# Shaping a minibinder for lipoate-protein ligase A

The target is lipoate-protein ligase A from Bacteroidales, or possibly one domain of it.

Target sequence: MLKVTEYNLPDVELLNHPSHRFMTWIPRQNCIVLGASNRAEEALYAERVEQDAIPVLKRPSGGQTVMLTPGNLLVAVVFAEQTSLQPKVIFHYVNDLIIAAIAGSGIYGLATRGISDISYGNRKISGSSIYRSRNTLLYHAVINVSESASTFEKYLKHPSKEPDYRLGRSHSEFVTSLREIGYPYDVLHLQSAINDSFERELTEE

The binder is a helical miniprotein of 72 residues.

Starting sequence: EPLTKAQERLTALQTRYAPSRAELYRILRFLVRNARKYGRRQKRRVREILEELHDEGVITEDEARRFLDALR

Structure prediction before any mutation:
């Protein structure tokens, strides 16, 4: 049986110290984050996860299990929960901020697909979810900058729920990376581009 | 940072969003400006958001008209 530990990744700090409207971070190692309703044995190839000593965390928010790697960029933004900002508006807004930042490097054709994905055509680049805590909504996303989809397929079983546009495709068929579609920079360059864009749009009054 | 400062900052952030419509307008202005740069699919998506917000009573008919006009 896999050891599953409590979620304690950097984005939770925004809930405790919201003077900063957003943050980005890059994983130092591979880890798996189960959604609140996911069971490790149903979501993961447990033997492969144990053999490779990959940490497994469980987050309190819903959504599908994800694998985080150093080839990913994590993006988190906080909003007040007040009723004028429905989840669909938040997903589109933050996704469009991310897409605009990437377009500044010459990559076009990204769009929101499904509920909250960023996709290139029919292939997913980024997934996101919203976590609700007291009066705060936390948008957090994982952007696949340079990780091979085979890495995800090695450890993650096919999800029990999927967006309609996935059409039953395997992880290797469904997921792509910014690198694969022509993004010429590394994760650190994307992080800087997103931080600069978000400072202009989210913190300037 | 002292807990009192963090609580004051959080309260100010929540108050600014809750009673103020400034954040909503900033978001809608960005979505419209961004959609004008990227074409008909993006414009259709933003139009649908604006219409839904109006139907739910989040924005007025006059507000929706102004954003829809800017979207064109």
């Amino acid at each position: 049986m896999l050891k599953v530990t409590e979620y304690n990744l950097p984005d939770v700090e925004l809930l405790n110290h919201p003077s900063h409207r957003f943050m980005t971070w890059i994983p130092r190692q591979n880890c798996i984050v189960l959604g609140a309703s996911n069971r490790a044995e149903e979501a993961l190839y447990a033997e492969r996860v144990e053999q490779d000593a990959i940490p497994v965390l469980k987050r309190p928010s819903g959504g599908q299990t994800v694998m985080l790697t150093p080839g990913n960029l994590l993006v988190a933004v906080v909003f007040a929960e007040q009723t004028s900002l429905q989840p669909k508006v938040i997903f589109h807004y933050v996704n469009d901020l991310i897409i605009a930042a990437i377009a500044g490097s010459g990559i076009y054709g990204l769009a929101t697909r499904g509920i909250s994905d960023i996709s290139y055509g029919n292939r997913k680049i980024s997934g996101s979810s919203i976590y609700r805590s007291r009066n705060t909504l936390l948008y957090h996303a994982v952007i696949n900058v340079s990780e091979s989809a085979s890495t995800f397929e090695k450890y993650l079983k096919h999800p029990s729920k999927e967006p309609d546009y996935r059409l039953g495709r395997s992880h290797s068929e469904f997921v792509t990376s910014l690198r694969e579609i022509g993004y010429p920079y590394d994760v650190l360059h994307l992080q800087s581009a997103i931080n600069d864009s978000f400072e202009r749009e989210l913190t300037e009054e | 940072e002292p807990l009192t400062k963090a609580q004051e900052r959080l309260t100010a952030l929540q108050t600014r969003y809750a009673p103020s419509r400034a954040e909503l307008y900033r978001i809608l202005r960005f979505l419209v400006r961004n959609a004008r740069k990227y074409g008909r699919r993006q414009k259709r998506r933003v139009r649908e958001i604006l219409e839904e917000l109006h139907d739910e009573g989040v924005i007025t008919e006059d507000e929706a008209r102004r954003f829809l006009d800017a979207l064109r």

The site centres on a target helix bearing K88, V89, H92, Y93, D96 and L97. Around it lie a loop from Q82 to Q86, a strand from A111 to R113, and the charged R21 and E201. The binder presents its second and third helices to this surface.

All structures and effects here come from prediction, and real binding may differ. Each design is compared with the parent sequence, the best one up to that point.

## 1. V32A

What happens when V32A shortens a side chain on the binder's second helix? The predicted effect is negative. V32 has no lasting contact with the target, yet with alanine the binder cannot be placed reliably. The contacts do not explain this; valine may support the binder's own fold.

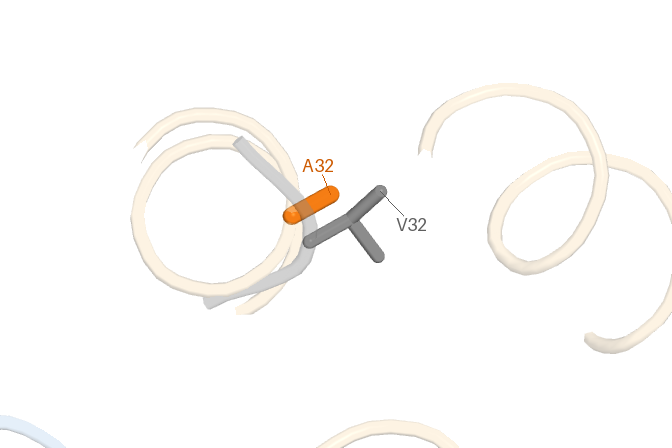
V32A, with no target residue near enough to draw; close-ups show old side chains in gray, new ones in orange and target residues in blue. Each close-up shows one of several predicted models, with close polar atoms joined by dashes; the text goes by what most predictions agree on, which may be fewer bonds.

## 2. R45K and E56L

How do R45K and E56L fare on the third helix? Together they are predicted to be harmful. R45 rests against target H92 and hydrogen-bonds to the backbone of T112, while E56 hydrogen-bonds to Q86 and forms a salt bridge with K88. The variant's position is uncertain. Leucine can make neither of glutamate's polar interactions, but either mutation could be responsible.

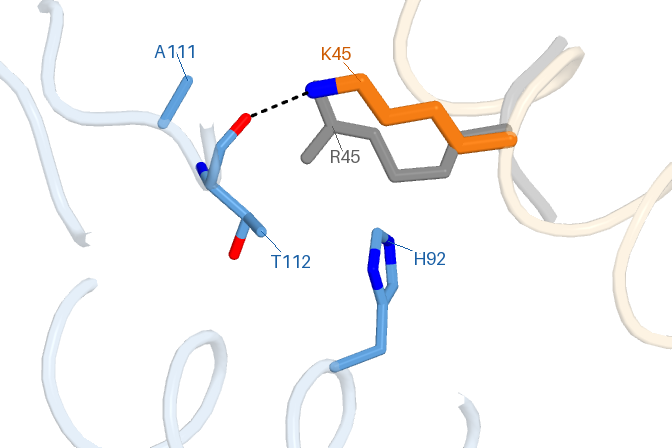
R45K beside target H92, A111 and T112.

## 3. R26Q and R33S

Can the second helix give up two arginines through R26Q and R33S? The predicted effect is negative, with no dependable binding position. Glutamine removes a positive charge near the target's R21, but serine cannot keep R33's salt bridge to E201. That loss may outweigh any relief from repulsion.

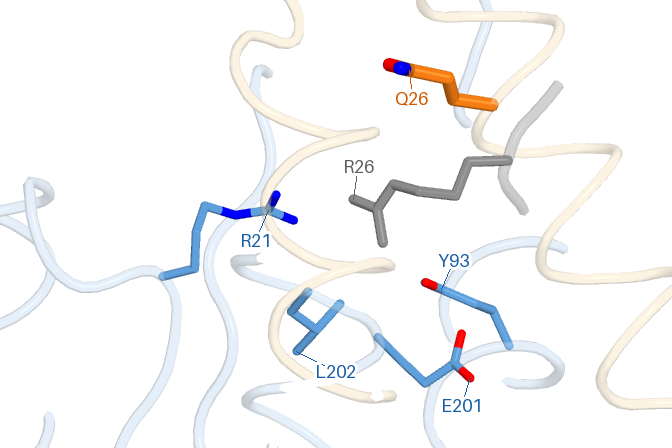
R26Q, laid onto the earlier design's pose, with target R21, Y93, E201 and L202.

## 4. L24I and R26A

What about R26A, paired with L24I on the same helix? This design is predicted to be harmful. L24 only grazes target L85, R26 lies near R21, and the variant has no clear placement. Arginine may offer more than the nearby like charge suggests, or isoleucine's branching may suit the helix poorly.

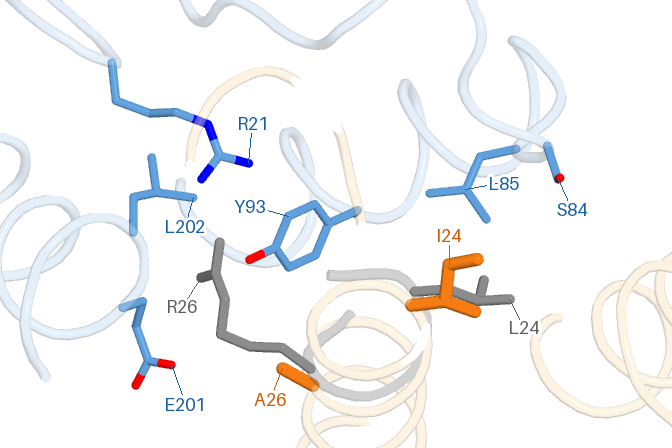
R26A and L24I with target R21, S84, L85, Y93, E201 and L202.

## 5. Y38Q and I49L

What comes of Y38Q on the second helix and I49L on the third? The predicted effect is strongly positive. Glutamine, like tyrosine, only skims target A100 and A103. I49 lies against H92, whereas L49 reaches both H92 and K88. Binder L31 also gains contact with H92, though E56 loses its hydrogen bond to Q86.

Leucine branches farther from the backbone, which may fit it better between the histidine ring and lysine's hydrocarbon stem. Neither mutation is tested alone, so the credit is shared, and both enter the parent sequence.

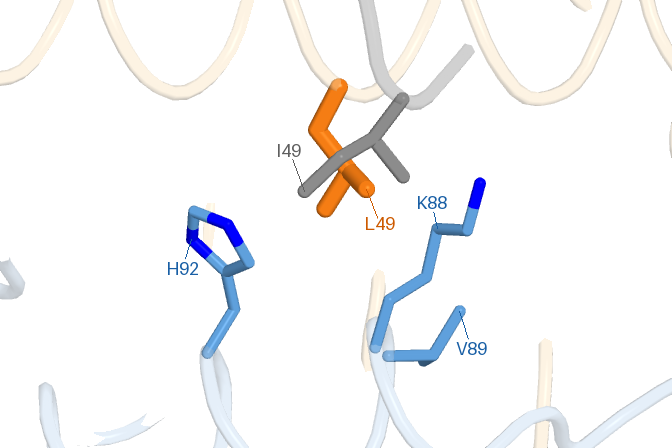
I49L with target K88, V89 and H92.

## 6. L24E and R45K

How does the parent sequence respond to L24E with R45K? The pair is predicted to be harmful. L24, which now packs against target V89, becomes a glutamate that merely brushes S84 and L85. R45 hydrogen-bonds to the T112 backbone and sits near R113; lysine keeps the charge but makes only light contact with A111 and T112.

Binder I27 gains contact with L85 and Q42 a hydrogen bond to D96, but these apparently do not compensate. A charge beside hydrophobic residues is one plausible cost.

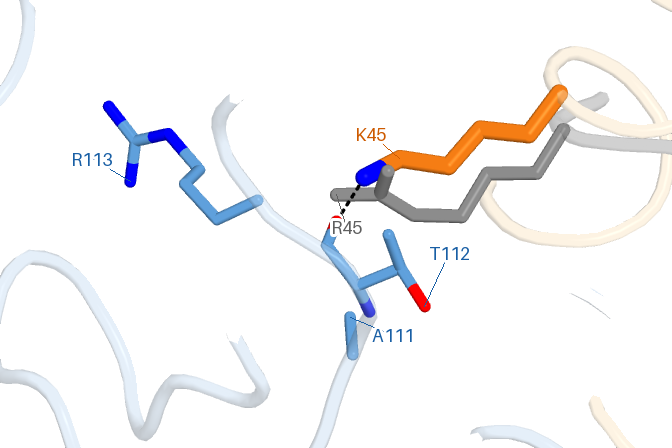
R45K near target A111, T112 and R113.

## 7. T11A

Does T11A, in a binder loop, matter? It is predicted to be harmless, with no real gain. Neither residue keeps contact with the target, and although binder S20 settles against Q82, the parent sequence stays as it is.

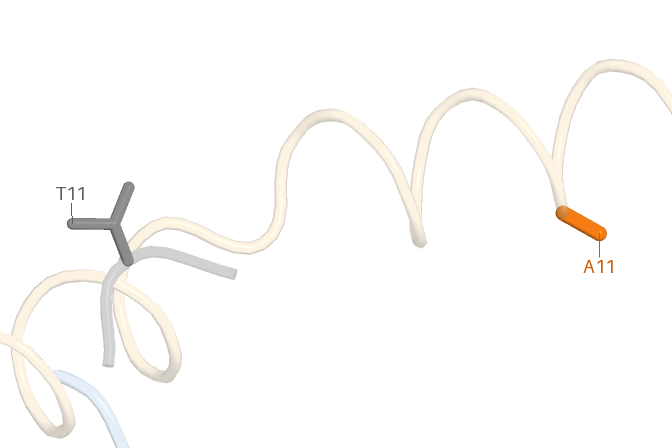
T11A, with the old binder laid onto the new pose and no target residue near enough to draw.

## 8. I27F

What does an aromatic ring do on the second helix, in I27F? The predicted effect is strongly negative. I27 packs against target Y93, and with phenylalanine the binder has no reliable position. Both side chains are hydrophobic, so the likely problem is shape: a broad, rigid ring may not fit where isoleucine does.

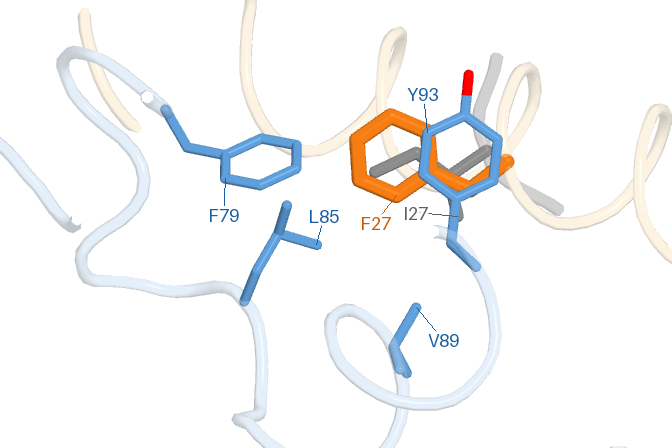
I27F among target F79, L85, V89 and Y93.

## 9. S20Q and L31Q

How do two glutamines, S20Q and L31Q, suit the second helix? They are predicted to be very harmful, leaving the placement uncertain. S20 just reaches target Q82, while L31 lies against H92 and D96. Putting a polar amide in that packed position is the likelier cause, though the pairing leaves this open.

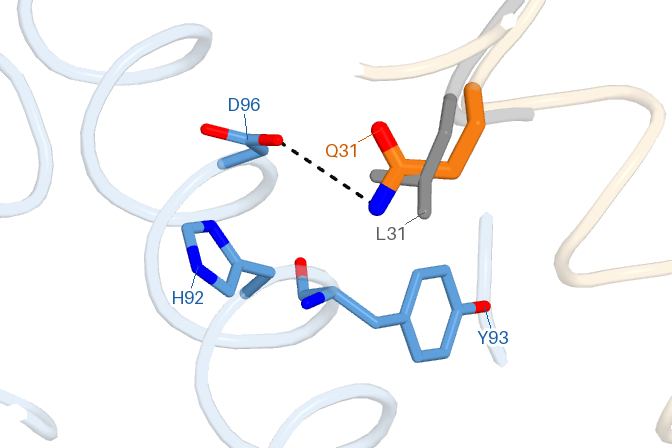
L31Q with target H92, Y93 and D96.

## 10. R45I

What if R45I puts a hydrophobic residue on the third helix? The predicted effect is positive. Arginine hydrogen-bonds to the T112 backbone but brings a positive charge close to target R113. Isoleucine gives up both and touches H92, A111 and T112 only lightly, while binder F30 loses contact with E201.

Relief from repulsion may be worth more than the hydrogen bond, which would also fit the results with lysine, where the charge remains. R45I joins the parent sequence.

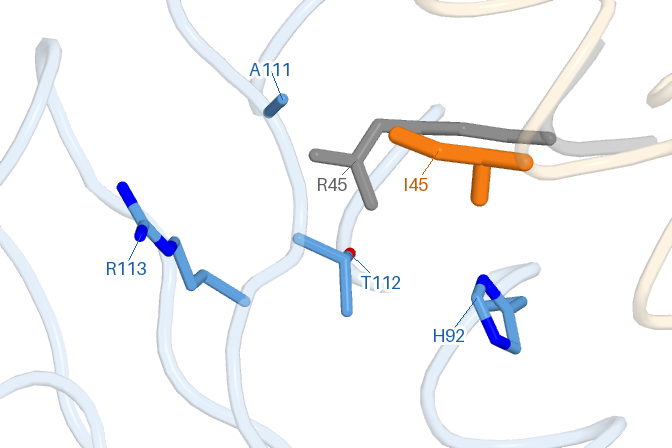
R45I with target H92, A111, T112 and R113.

## 11. L49Y

One turn along that helix, what does L49Y do? Here the predicted effect is negative, and large. Leucine nestles against target K88 and H92, but the tyrosine variant cannot be positioned with confidence. The space probably suits a medium aliphatic side chain better than a bulky ring with a hydroxyl.

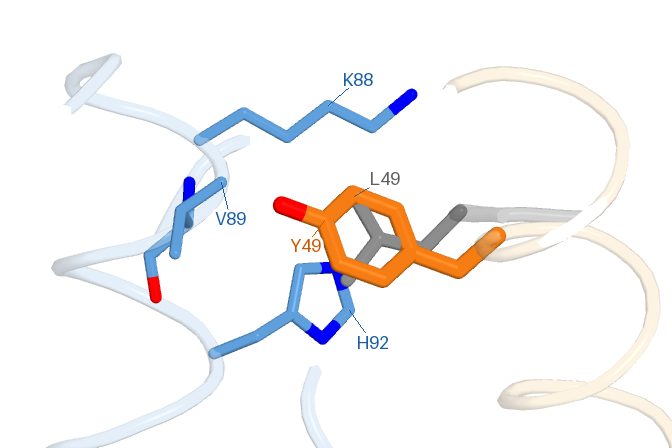
L49Y with target K88, V89 and H92.

## 12. E52D

Does the length of an acid matter in E52D, on the third helix? Shortening it is predicted to be harmful. Glutamate forms a salt bridge with target K88, whereas aspartate, one carbon shorter, hardly reaches it. Binder S20 picks up contact with T83, but the result suggests that the charge needs sufficient reach.

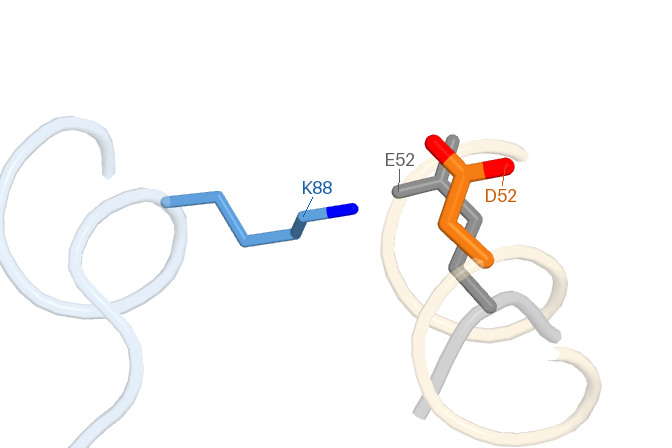
E52D and target K88.

## 13. I45H and E52R

What follows from I45H together with E52R? The combination is predicted to be very harmful. Histidine keeps isoleucine's faint contacts with target H92, A111 and T112. R52 lies against K88, replacing a salt bridge with like charges. Elsewhere, binder L24 gains contact with V89 and R41 is no longer close to R113. The charge reversal is the likelier culprit, though histidine may contribute.

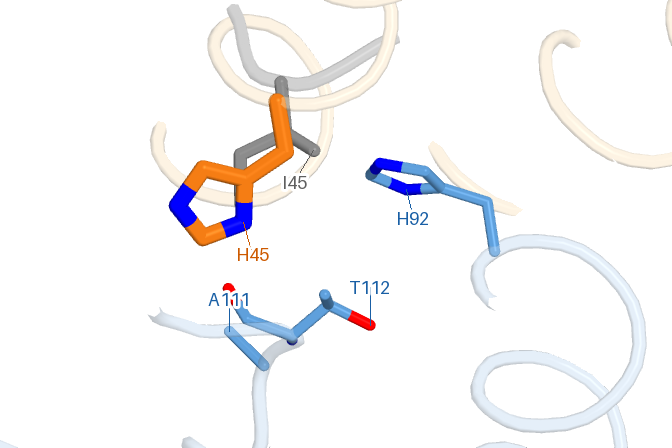
I45H near target H92, A111 and T112.

## 14. L3N and K37E

What is the effect of L3N on the first helix and K37E on the second? They are predicted to be helpful, and both pass into the parent sequence. Neither position holds a contact with the target before or after, so the contacts offer no explanation. Lower positive charge or a more polar surface might contribute.

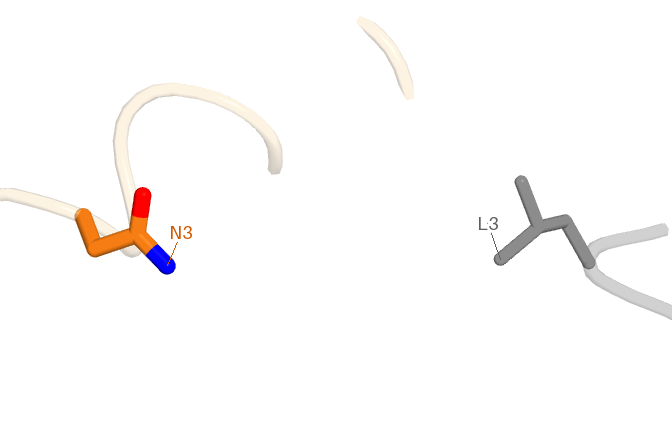
L3N, with the old binder laid onto the new pose and no target residue near enough to draw.

## 15. T15D

Does another acid, T15D on the second helix, change anything? The predicted effect is neutral. Neither side chain engages the target, and binder E23 loses a hydrogen bond to Q82 at no evident cost. The mutation is not kept.

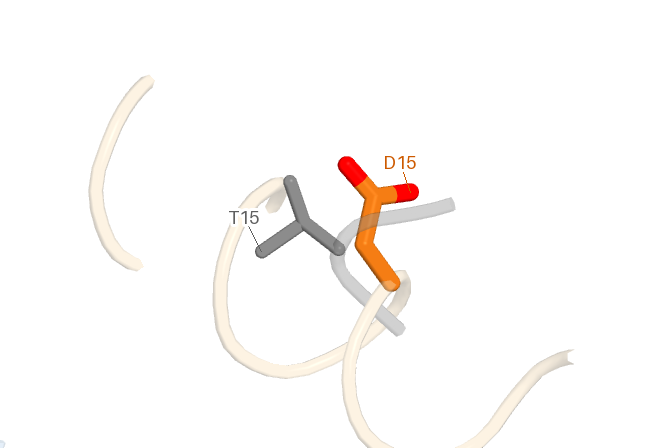
T15D, with the old binder laid onto the new pose and no target residue near enough to draw.

## 16. Y25F

What if Y25F removes a hydroxyl from the second helix? This is predicted to be harmless. Neither ring makes lasting contact with the target, so the hydroxyl seems dispensable. With nothing gained, the parent sequence keeps tyrosine.

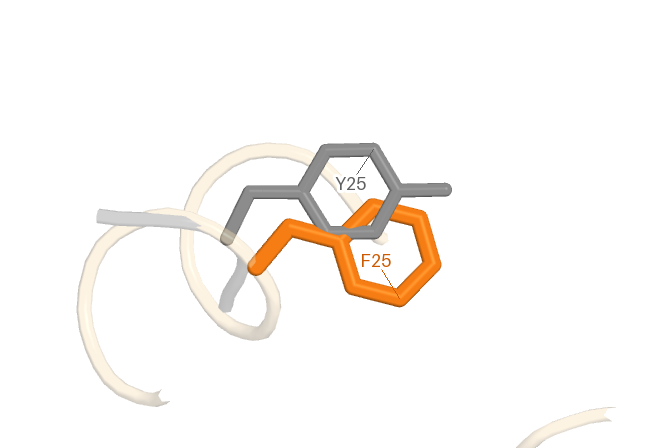
Y25F, with no target residue near enough to draw.

## 17. R41K

Can lysine stand in for arginine in R41K, on the third helix? The predicted effect is neutral. R41 sits near the like charge of target R113, while lysine only grazes A111, and binder E23 loses its hydrogen bond to Q82. These shifts may be minor or may cancel, and arginine stays.

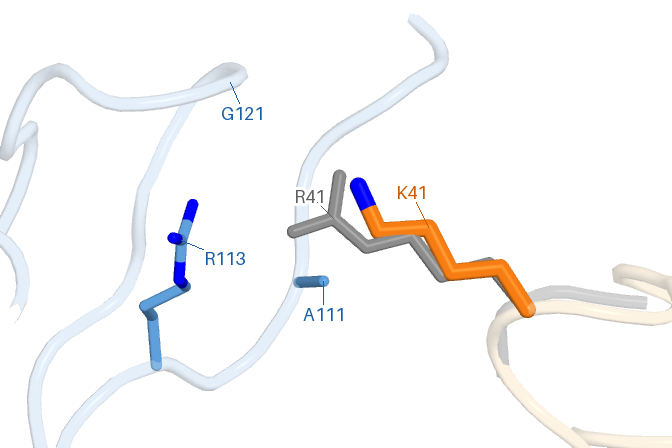
R41K with target A111, R113 and G121.

## What the target wants

The best design is number 14, which carries L3N, K37E, Y38Q, R45I and I49L. It is predicted to be far better than the start, with a confidently modelled interface.

Final sequence: EPNTKAQERLTALQTRYAPSRAELYRILRFLVRNAREQGRRQKRIVRELLEELHDEGVITEDEARRFLDALR

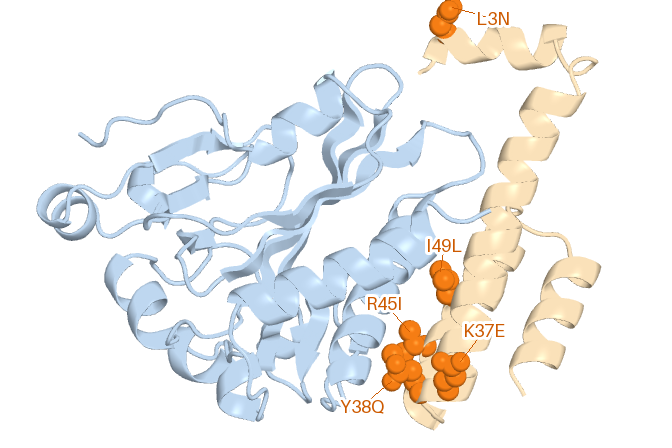
The final complex, with the target in pale blue, the binder in pale orange and side chains that differ from the start as orange spheres.

The predictions favor a closely fitted hydrophobic centre. Binder I27 meets target L85 and Y93, F30 covers Y93, D96 and L97, L31 meets H92 and D96, L49 lies against K88 and H92, and L53 meets V89. Medium aliphatic side chains suit positions 27 and 49, and probably 31.

Around this centre they favor polar partners with enough reach: binder E52 and E56 for target K88, Q42 for D96, and R26, which in the final model hydrogen-bonds to Y93 and pairs with E201 despite the nearby R21. Of these, only E52 is tested alone. At binder position 45, near target R113, they prefer uncharged isoleucine to arginine.

They disfavor aromatic rings at binder positions 27 and 49, a shorter acid at 52, and alanine at 32 even though it lies off the interface. With less certainty, since these mutations come in pairs, they also argue against a positive charge at 52 and polar side chains at 24 and 31.